Antibody Fv variants against Thermus 50S ribosomal protein L7

Target, 50S ribosomal protein L7 from Thermus: MAKHVPIRMCVACRKRRPKGELLRILLMPEGFRLDPTGKLPGRGAYVCPDNPECWTEKKLRRFAGARARALSEALVTLLGGTDGQNTHLPAG

Starting Fv: VH: QVQLVQSGAEVKKPGASVKVSCKASGYTFTDYSIHWVRQAPGQGLEWMGRIHIRFNFIKYAPRLQDRVTMTRDTSTSTVYMELSSLRSEDTAVYYCARSQLDGFAYWGQGTTVTVSS VL: DVVMTQSPLSLPVTLGQPASISCKSSQSLVTSSGINKLNWFQQRPGQSPRRLIYEGSKRDSGVPDRFSGSGSGTDFTLKISRVEAEDVGVYYCMQGLGLTHTFGQGTRLEIK

Backbone model:
């Protein structure tokens, strides 16, 4: 039986996808924190984890403003596989 | 204790395919990416690609992308690398490695693949 | 394509003397937060590679303090303050920035 699946929108490309297919970005006063498990408390945004166009500084600028480059680098680091997918990775 | 245990040595004919496995233990399998690196006899290391386990996002080295396939099975904590249309220059030791802190902190023991006519 | 160039490619060293290996990147490896995405690996004869240094200068767990990494941006150096017999092997740098990764050619360290 099909179950209700929460839908969220990618902040970069604005595509709507099932929440479980997206990477959560936790919003914080001092920046952001990548939340790959989606379990951390707080307000979140979402980005496609399977489309490198969604991780570019340009595509992230409207969402992240001055932090777009740092967010882009953190996404590439996490999703590019040189670092672990730990929930406490620096956001920039 | 993190371990990556690879399948045994293989001897193949040109034109065949080989599938090497890498079984992970000692950590949460979906928290880290797995990379594949190969080394031809007497040569340096060549990065072949990476699979992001949680999101199944895969990036191949451009030189190999037409012949390499990486998959994972989360139920067995195992990653697979398949290389098709084998040639003698594919003779190498094939390593899986787990990402950590900007690099590959943990490596498998290596799998020797020999391609001979 | 980020090209990693090591020098020297062969490095004979007398036991107890220092060794220095250079790694040069065709593109900057530093992030906006100042992190250098440069790794050093050691491969002893017949063994899998072992990470020595990450983020340009940080030693991995269990790596002796005679190994040190330095440099930033495009120019990086691995130093061994006093070479021991167990240090024989091939040393590789690797760039960890972006979605694809590349190794240097390797530097073979030998005891003369």
């Amino acid at each position: 039986m099909a179950k209700h699946v929460p839908i969220r929108m990618c902040v970069a490309c604005r595509k709507r996808r099932p929440k479980g297919e997206l990477l959560r970005i936790l919003l914080m006063p001092e920046g952001f924190r990548l939340d790959p498990t989606g379990k951390l408390p707080g307000r979140g945004a979402y980005v496609c984890p399977d489309n490198p166009e969604c991780w570019t500084e340009k595509k992230l600028r409207r969402f992240a403003g001055a932090r777009a480059r740092a967010l882009s680098e953190a996404l590439v680091t996490l999703l590019g596989g040189t670092d672990g997918q730990n929930t406490h990775l620096p956001a920039g | 204790q993190v371990q990556l245990v690879q399948s045994g040595a293989e001897v193949k004919k040109p034109g065949a395919s080989v599938k090497v496995s890498c079984k992970a233990s000692g950590y949460t399998f979906t928290d880290y990416s797995i990379h594949w690196v190969r080394q031809a006899p007497g040569q340096g290391l060549e990065w072949m690609g990476r699979i992001h386990i949680r999101f199944n996002f895969i990036k191949y080295a451009p030189r190999l992308q037409d012949r390499v396939t990486m998959t994972r099975d989360t139920s067995t904590s195992t990653v697979y690398m398949e290389l098709s249309s084998l040639r003698s220059e594919d003779t190498a030791v094939y390593y899986c490695a787990r990402s950590q802190l900007d690099g590959f902190a943990y490596w498998g023991q290596g799998t020797t693949v020999t391609v001979s006519s | 394509d980020v090209v990693m160039t090591q020098s020297p490619l062969s490095l004979p060293v007398t036991l107890g003397q220092p060794a220095s290996i250079s790694c040069k990147s065709s593109q900057s490896l530093v992030t906006s937060s100042g992190i250098n995405k440069l790794n050093w690996f050691q491969q002893r004869p017949g063994q899998s590679p072992r990470r020595l240094i990450y983020e340009g200068s940080k030693r991995d767990s269990g790596v002796p303090d005679r190994f040190s990494g330095s440099g930033s941006g495009t120019d990086f150096t691995l130093k061994i303050s006093r070479v021991e017999a167990e240090d024989v092997g091939v040393y590789y740098c690797m760039q960890g920035l972006g979605l694809t990764h590349t190794f240097g050619q390797g530097t073979r360290l030998e005891i003369k």

The site combined a largely hydrophobic patch on the target (Leu22, Leu23, Pro36, Pro49, Pro52, Trp55), a helical stretch from Arg69 to Gly80, and the following loop, Gly81 to Gln85. Binder residues are marked VH or VL, and each chain is numbered sequentially. All structures and binding outcomes were computed, and none was measured in an assay. The starting Fv had no reliable placement on the target, and each design was compared with the incumbent, the best so far.

With VH Y32S + D102Y, binding rose sharply, per the model, and this design became the incumbent. The Fv now took a defined pose, although VH Ser32 made no lasting contact and VH Tyr102 only grazed target Gly84. These contacts did not explain so large a gain, and neither substitution was tested alone.

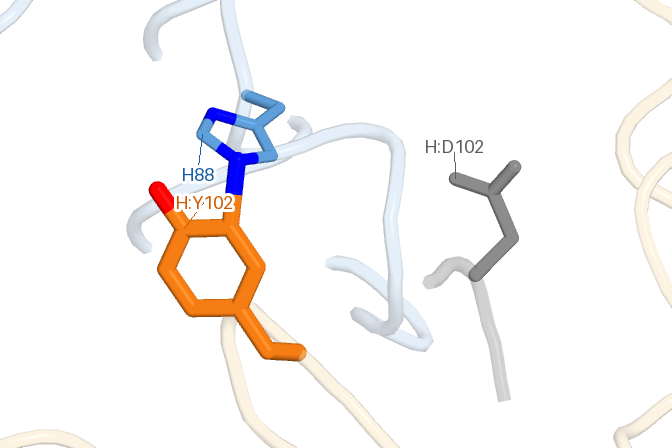
VH D102Y near target His88, with the earlier binder overlaid on the new pose, the old side chain gray, the new one orange and the target residue blue. Only one of the repeated predictions is pictured each time, with dashes for its possible hydrogen bonds; only those that persist from model to model count as bonds in the text.

With VH F57G + Y102F in place, predicted binding fell steeply, and the pose became uncertain. VH Phe57 had rested against target Asp50, Pro52, Trp55 and Leu79. Stripping that ring from a mostly nonpolar surface probably cost more than removing the hydroxyl of VH Tyr102, though the effects were not separated.

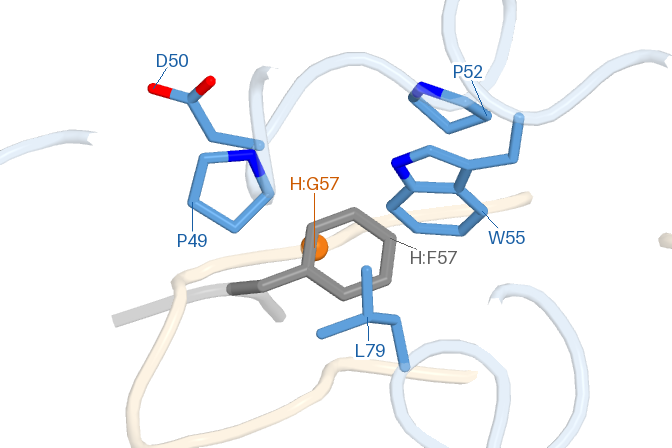
VH F57G with target Pro49, Asp50, Pro52, Trp55 and Leu79.

The VH Y102G variant showed reduced predicted binding. A glancing contact with target Gly84 gave way to equally light ones with Thr82 and Asp83. Hydrogen bonds from VL Lys37 to target Thr77 and from VL Asn39 to target Thr82 also disappeared, suggesting a cost spread across the interface.

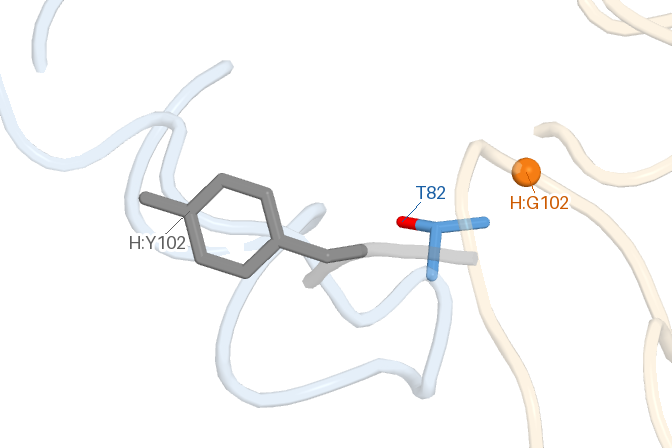
VH Y102G beside target Thr82, with the earlier binder overlaid on the new pose.

The VL G96T variant was predicted to bind better than the incumbent and replaced it. Where glycine had hardly reached target Thr82, threonine packed against it and formed a hydrogen bond through its own backbone, plausibly filling a small gap. VH His35 and VH Arg50 gained hydrogen bonds to the backbone of target Gly81 and Leu79, respectively, while those from VL Lys37 and VL Asn39 were lost.

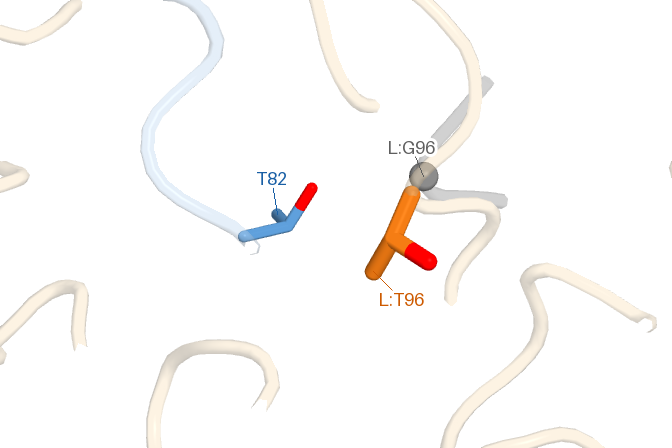
VL G96T beside target Thr82.

For VH D31N + VH F57I + VL T96M, computed binding was far down, with no dependable pose. VH Asp31 had only brushed target Thr37, so the likelier causes were the missing ring over target Pro52 and Trp55, or a methionine too long for the space beside target Thr82.

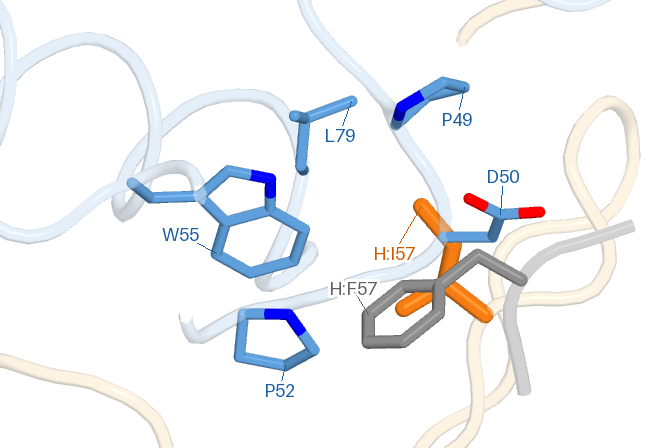
VH F57I with target Pro49, Asp50, Pro52, Trp55 and Leu79.

VH R54H + F104M was expected to lower affinity greatly. VH Arg54 had lain along target Pro36 and Thr37 and hydrogen-bonded to the Pro36 backbone, whereas the shorter histidine scarcely reached that proline. VH Met104 lost the phenylalanine's faint contact with target Thr82 and may have shared the blame.

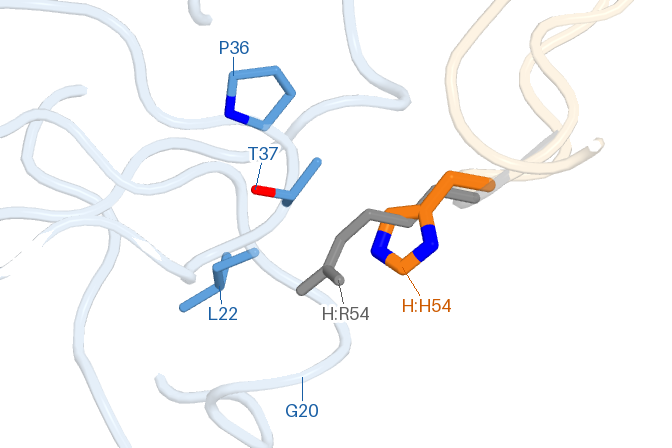
VH R54H with target Gly20, Leu22, Pro36 and Thr37.

VL H101S was tried next, and modelled binding dropped. The histidine had hydrogen-bonded to the backbone of target Gly80 while packing against Thr82. Serine made neither contact, presumably because it was too short.

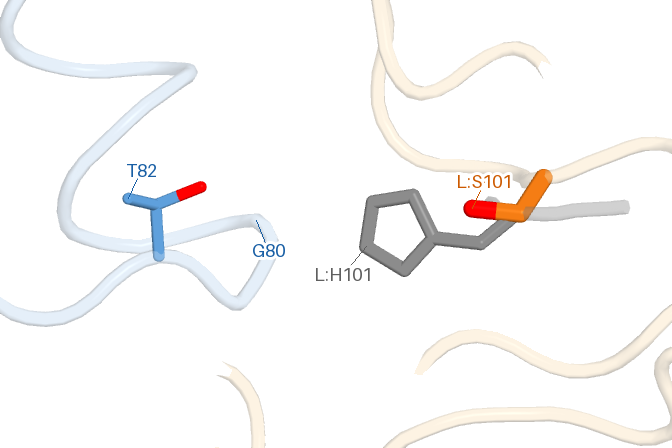
VL H101S with target Gly80 and Thr82.

With VH L101S in place, predicted binding stayed about level, and the incumbent was kept. Leucine had packed against target Gln85 and shared a backbone hydrogen bond with Asp83, while serine only skimmed that loop. Those contacts apparently contributed little.

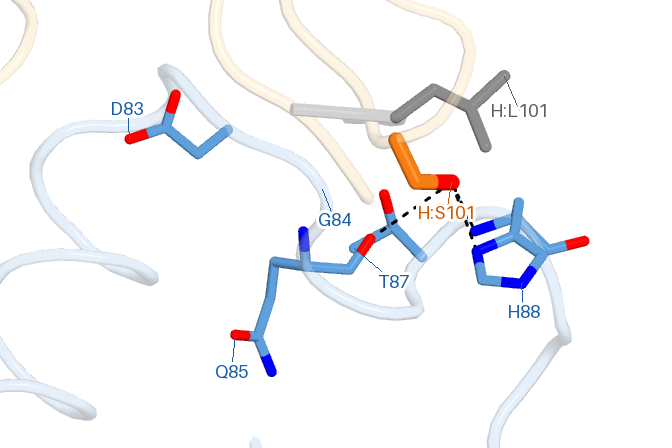
VH L101S with target Asp83, Gly84, Gln85, Thr87 and His88.

The VH Y102H + VL T31S variant showed much weaker computed binding. In this incumbent, VH Tyr102 shared a backbone hydrogen bond with target Asp83 and lay against Gly84, but histidine only grazed Asp83. VL Ser31 gained a hydrogen bond to target Glu73 as the backbone of VL Ser32 lost one. Either disturbance could have been responsible.

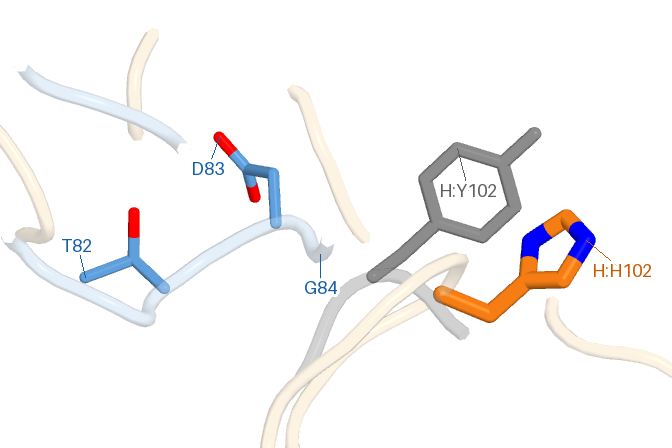
VH Y102H with target Thr82, Asp83 and Gly84.

The VH S32Y + I53P + Y102G variant was a far worse predicted binder than the incumbent. VH Tyr32 reached target Asp83 and Gly84, the VH Gly102 backbone bonded to target Thr82 and Asp83, and VH Pro53, like the isoleucine, made no steady contact. However, VH Arg50 lost its bond to target Leu79 and VH His52 lost its packing there. The bulky tyrosine or rigid proline may have displaced the neighbouring loops.

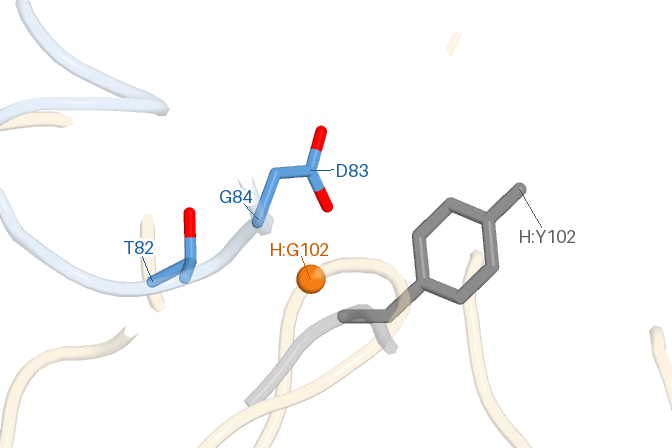
VH Y102G with target Thr82, Asp83 and Gly84.

The prediction for VH F55V + Y102N was a large fall in binding. VH Phe55 had spanned target Leu22, Leu23, Pro36 and Pro49, of which valine kept only Pro49. The backbone bond at VH position 102 moved from target Asp83 to Thr82. Lost hydrophobic coverage was a plausible cause, though it was not isolated.

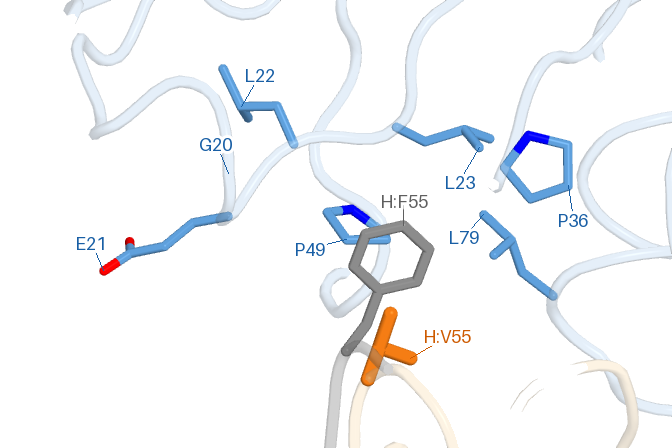
VH F55V with target Leu22, Leu23, Pro36, Pro49 and Leu79.

VH S99G was expected to leave affinity roughly intact and was not carried forward. Packing against target Gly81 faded, but VH Gln100 gained a backbone hydrogen bond with that residue, which may have compensated.

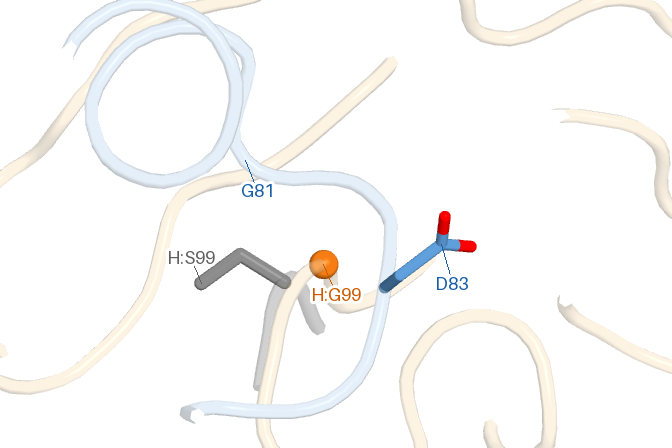
VH S99G with target Gly81 and Asp83.

When VL L99Y was tried, binding dropped heavily, per the model, and the Fv could not be placed with confidence. Leucine had nestled among target Pro52, Trp55 and Val76. That nonpolar recess probably could not accept a larger ring bearing a hydroxyl.

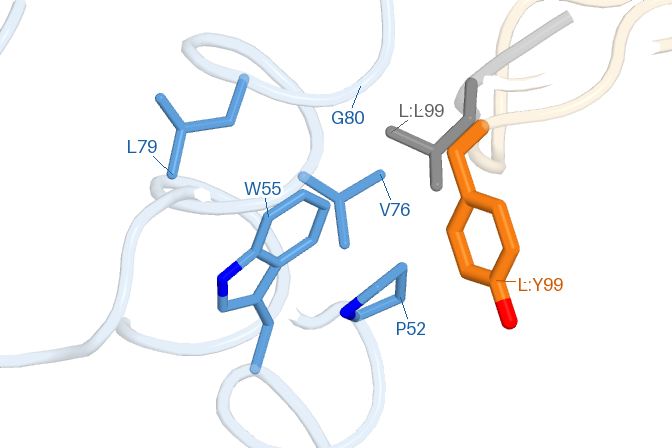
VL L99Y with target Pro52, Trp55, Val76, Leu79 and Gly80.

With VH R54S + VH F55T + VL L99R in place, predicted binding fell sharply, leaving no reliable pose. Both VH substitutions shortened side chains that had covered target Pro36, and the VL substitution put a charge where leucine had met target Trp55 and Val76. Any of these could have hurt.

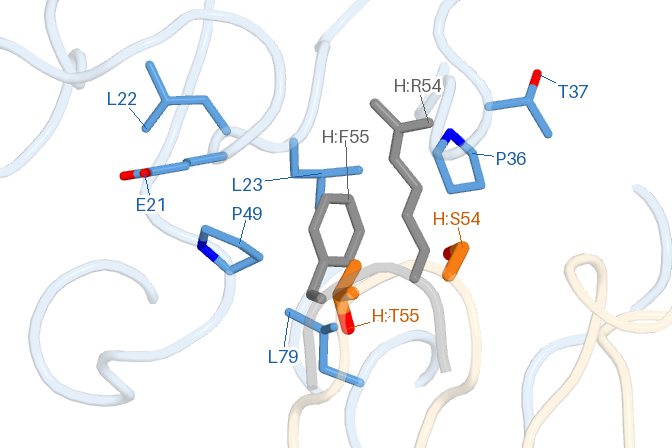
VH R54S + F55T overlaid on the earlier design's pose, with target Leu22, Leu23, Pro36, Thr37, Pro49 and Leu79.

The VH R50G + R98N + Y102G variant showed improved predicted binding and became the incumbent. VH Gly50 gave up the arginine's hydrogen bonds to the backbone of target Leu79 and Gly80, and VH position 98 had no steady contact before or after. VH Gly102 paired its backbone with target Thr82 instead of Asp83, while VH Phe55 gained target Leu79 and lost Leu22. The contacts did not clearly explain the gain. Since VH Y102G alone had hurt an earlier incumbent, its effect may have depended on the surrounding sequence.

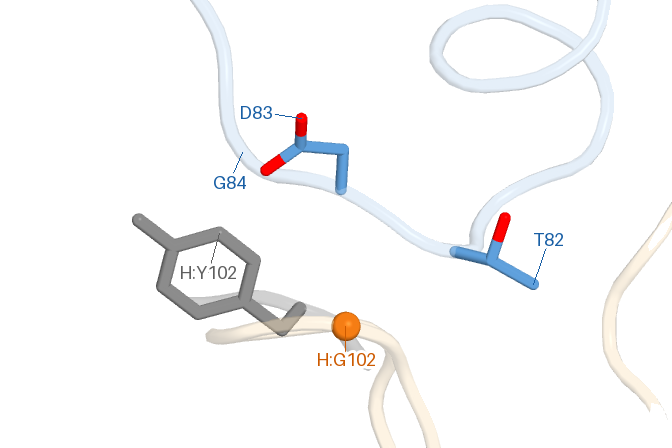
VH Y102G beside target Thr82, Asp83 and Gly84.

The VH S99Y + VL S32T + VL T96H variant was modelled as a worse binder than the incumbent, and its pose shifted. VL Thr32 kept the serine's hydrogen bonds to target Glu73. VH Tyr99 extended from target Gly81 to Thr82, but VL His96 lost contact with Thr82, and VH His35 and VH Gly102 lost their bonds to this loop. The larger side chains may have crowded it, and the shift also brought VH Asp31 near the like charge of target Asp83.

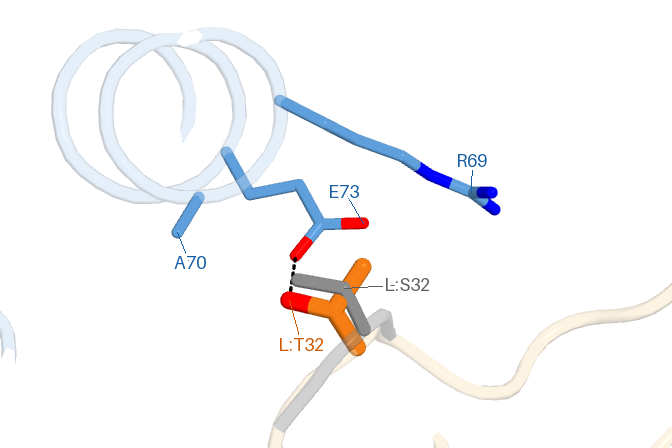
VL S32T with target Arg69, Ala70 and Glu73.

For VH R54N, predicted binding was down. Asparagine formed a hydrogen bond to the backbone of target Pro36 but surrendered the arginine's packing against Pro36 and Thr37. The long side chain's surface contact seemed to be worth more than that bond.

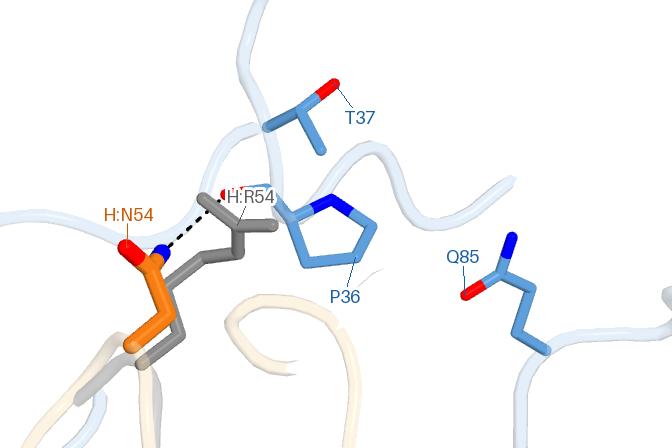
VH R54N with target Pro36, Thr37 and Gln85.

The best design overall carried VH Y32S + R50G + R98N + D102G and VL G96T. It had a confidently modelled interface and was predicted to bind far better than the start.

Its sequence: VH: QVQLVQSGAEVKKPGASVKVSCKASGYTFTDSSIHWVRQAPGQGLEWMGGIHIRFNFIKYAPRLQDRVTMTRDTSTSTVYMELSSLRSEDTAVYYCANSQLGGFAYWGQGTTVTVSS VL: DVVMTQSPLSLPVTLGQPASISCKSSQSLVTSSGINKLNWFQQRPGQSPRRLIYEGSKRDSGVPDRFSGSGSGTDFTLKISRVEAEDVGVYYCMQTLGLTHTFGQGTRLEIK

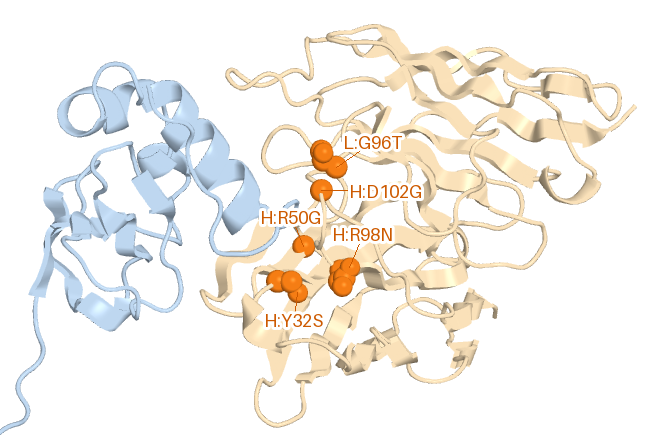
The whole final complex, with the target pale blue, the binder pale orange and side chains that differ from the start as orange spheres.

The predictions favored a binder that covered the target's hydrophobic patch with aromatic rings at VH Phe55 and Phe57, an aliphatic side chain at VL Leu99, and the long VH Arg54 over target Pro36 and Thr37. Single substitutions supported the leucine and arginine, whereas the phenylalanines were changed only in combinations. Around target Gly80 to Thr82, the predictions favored VL His101 and a compact VL Thr96, accompanied by hydrogen bonds to the target backbone from VH His35 and the backbone of VH position 102. A small hydroxyl residue at VL position 32 met target Glu73. VH positions 99 and 101 tolerated smaller residues, and glycine at VH position 102 came out ahead only alongside VH R50G + R98N. The changes to avoid, on these predictions, were shortening the side chains over the patch or at VL His101, placing a bulky polar ring at VL position 99 and, less certainly, adding charge there or bulk against the target's Gly81 to Gly84 loop.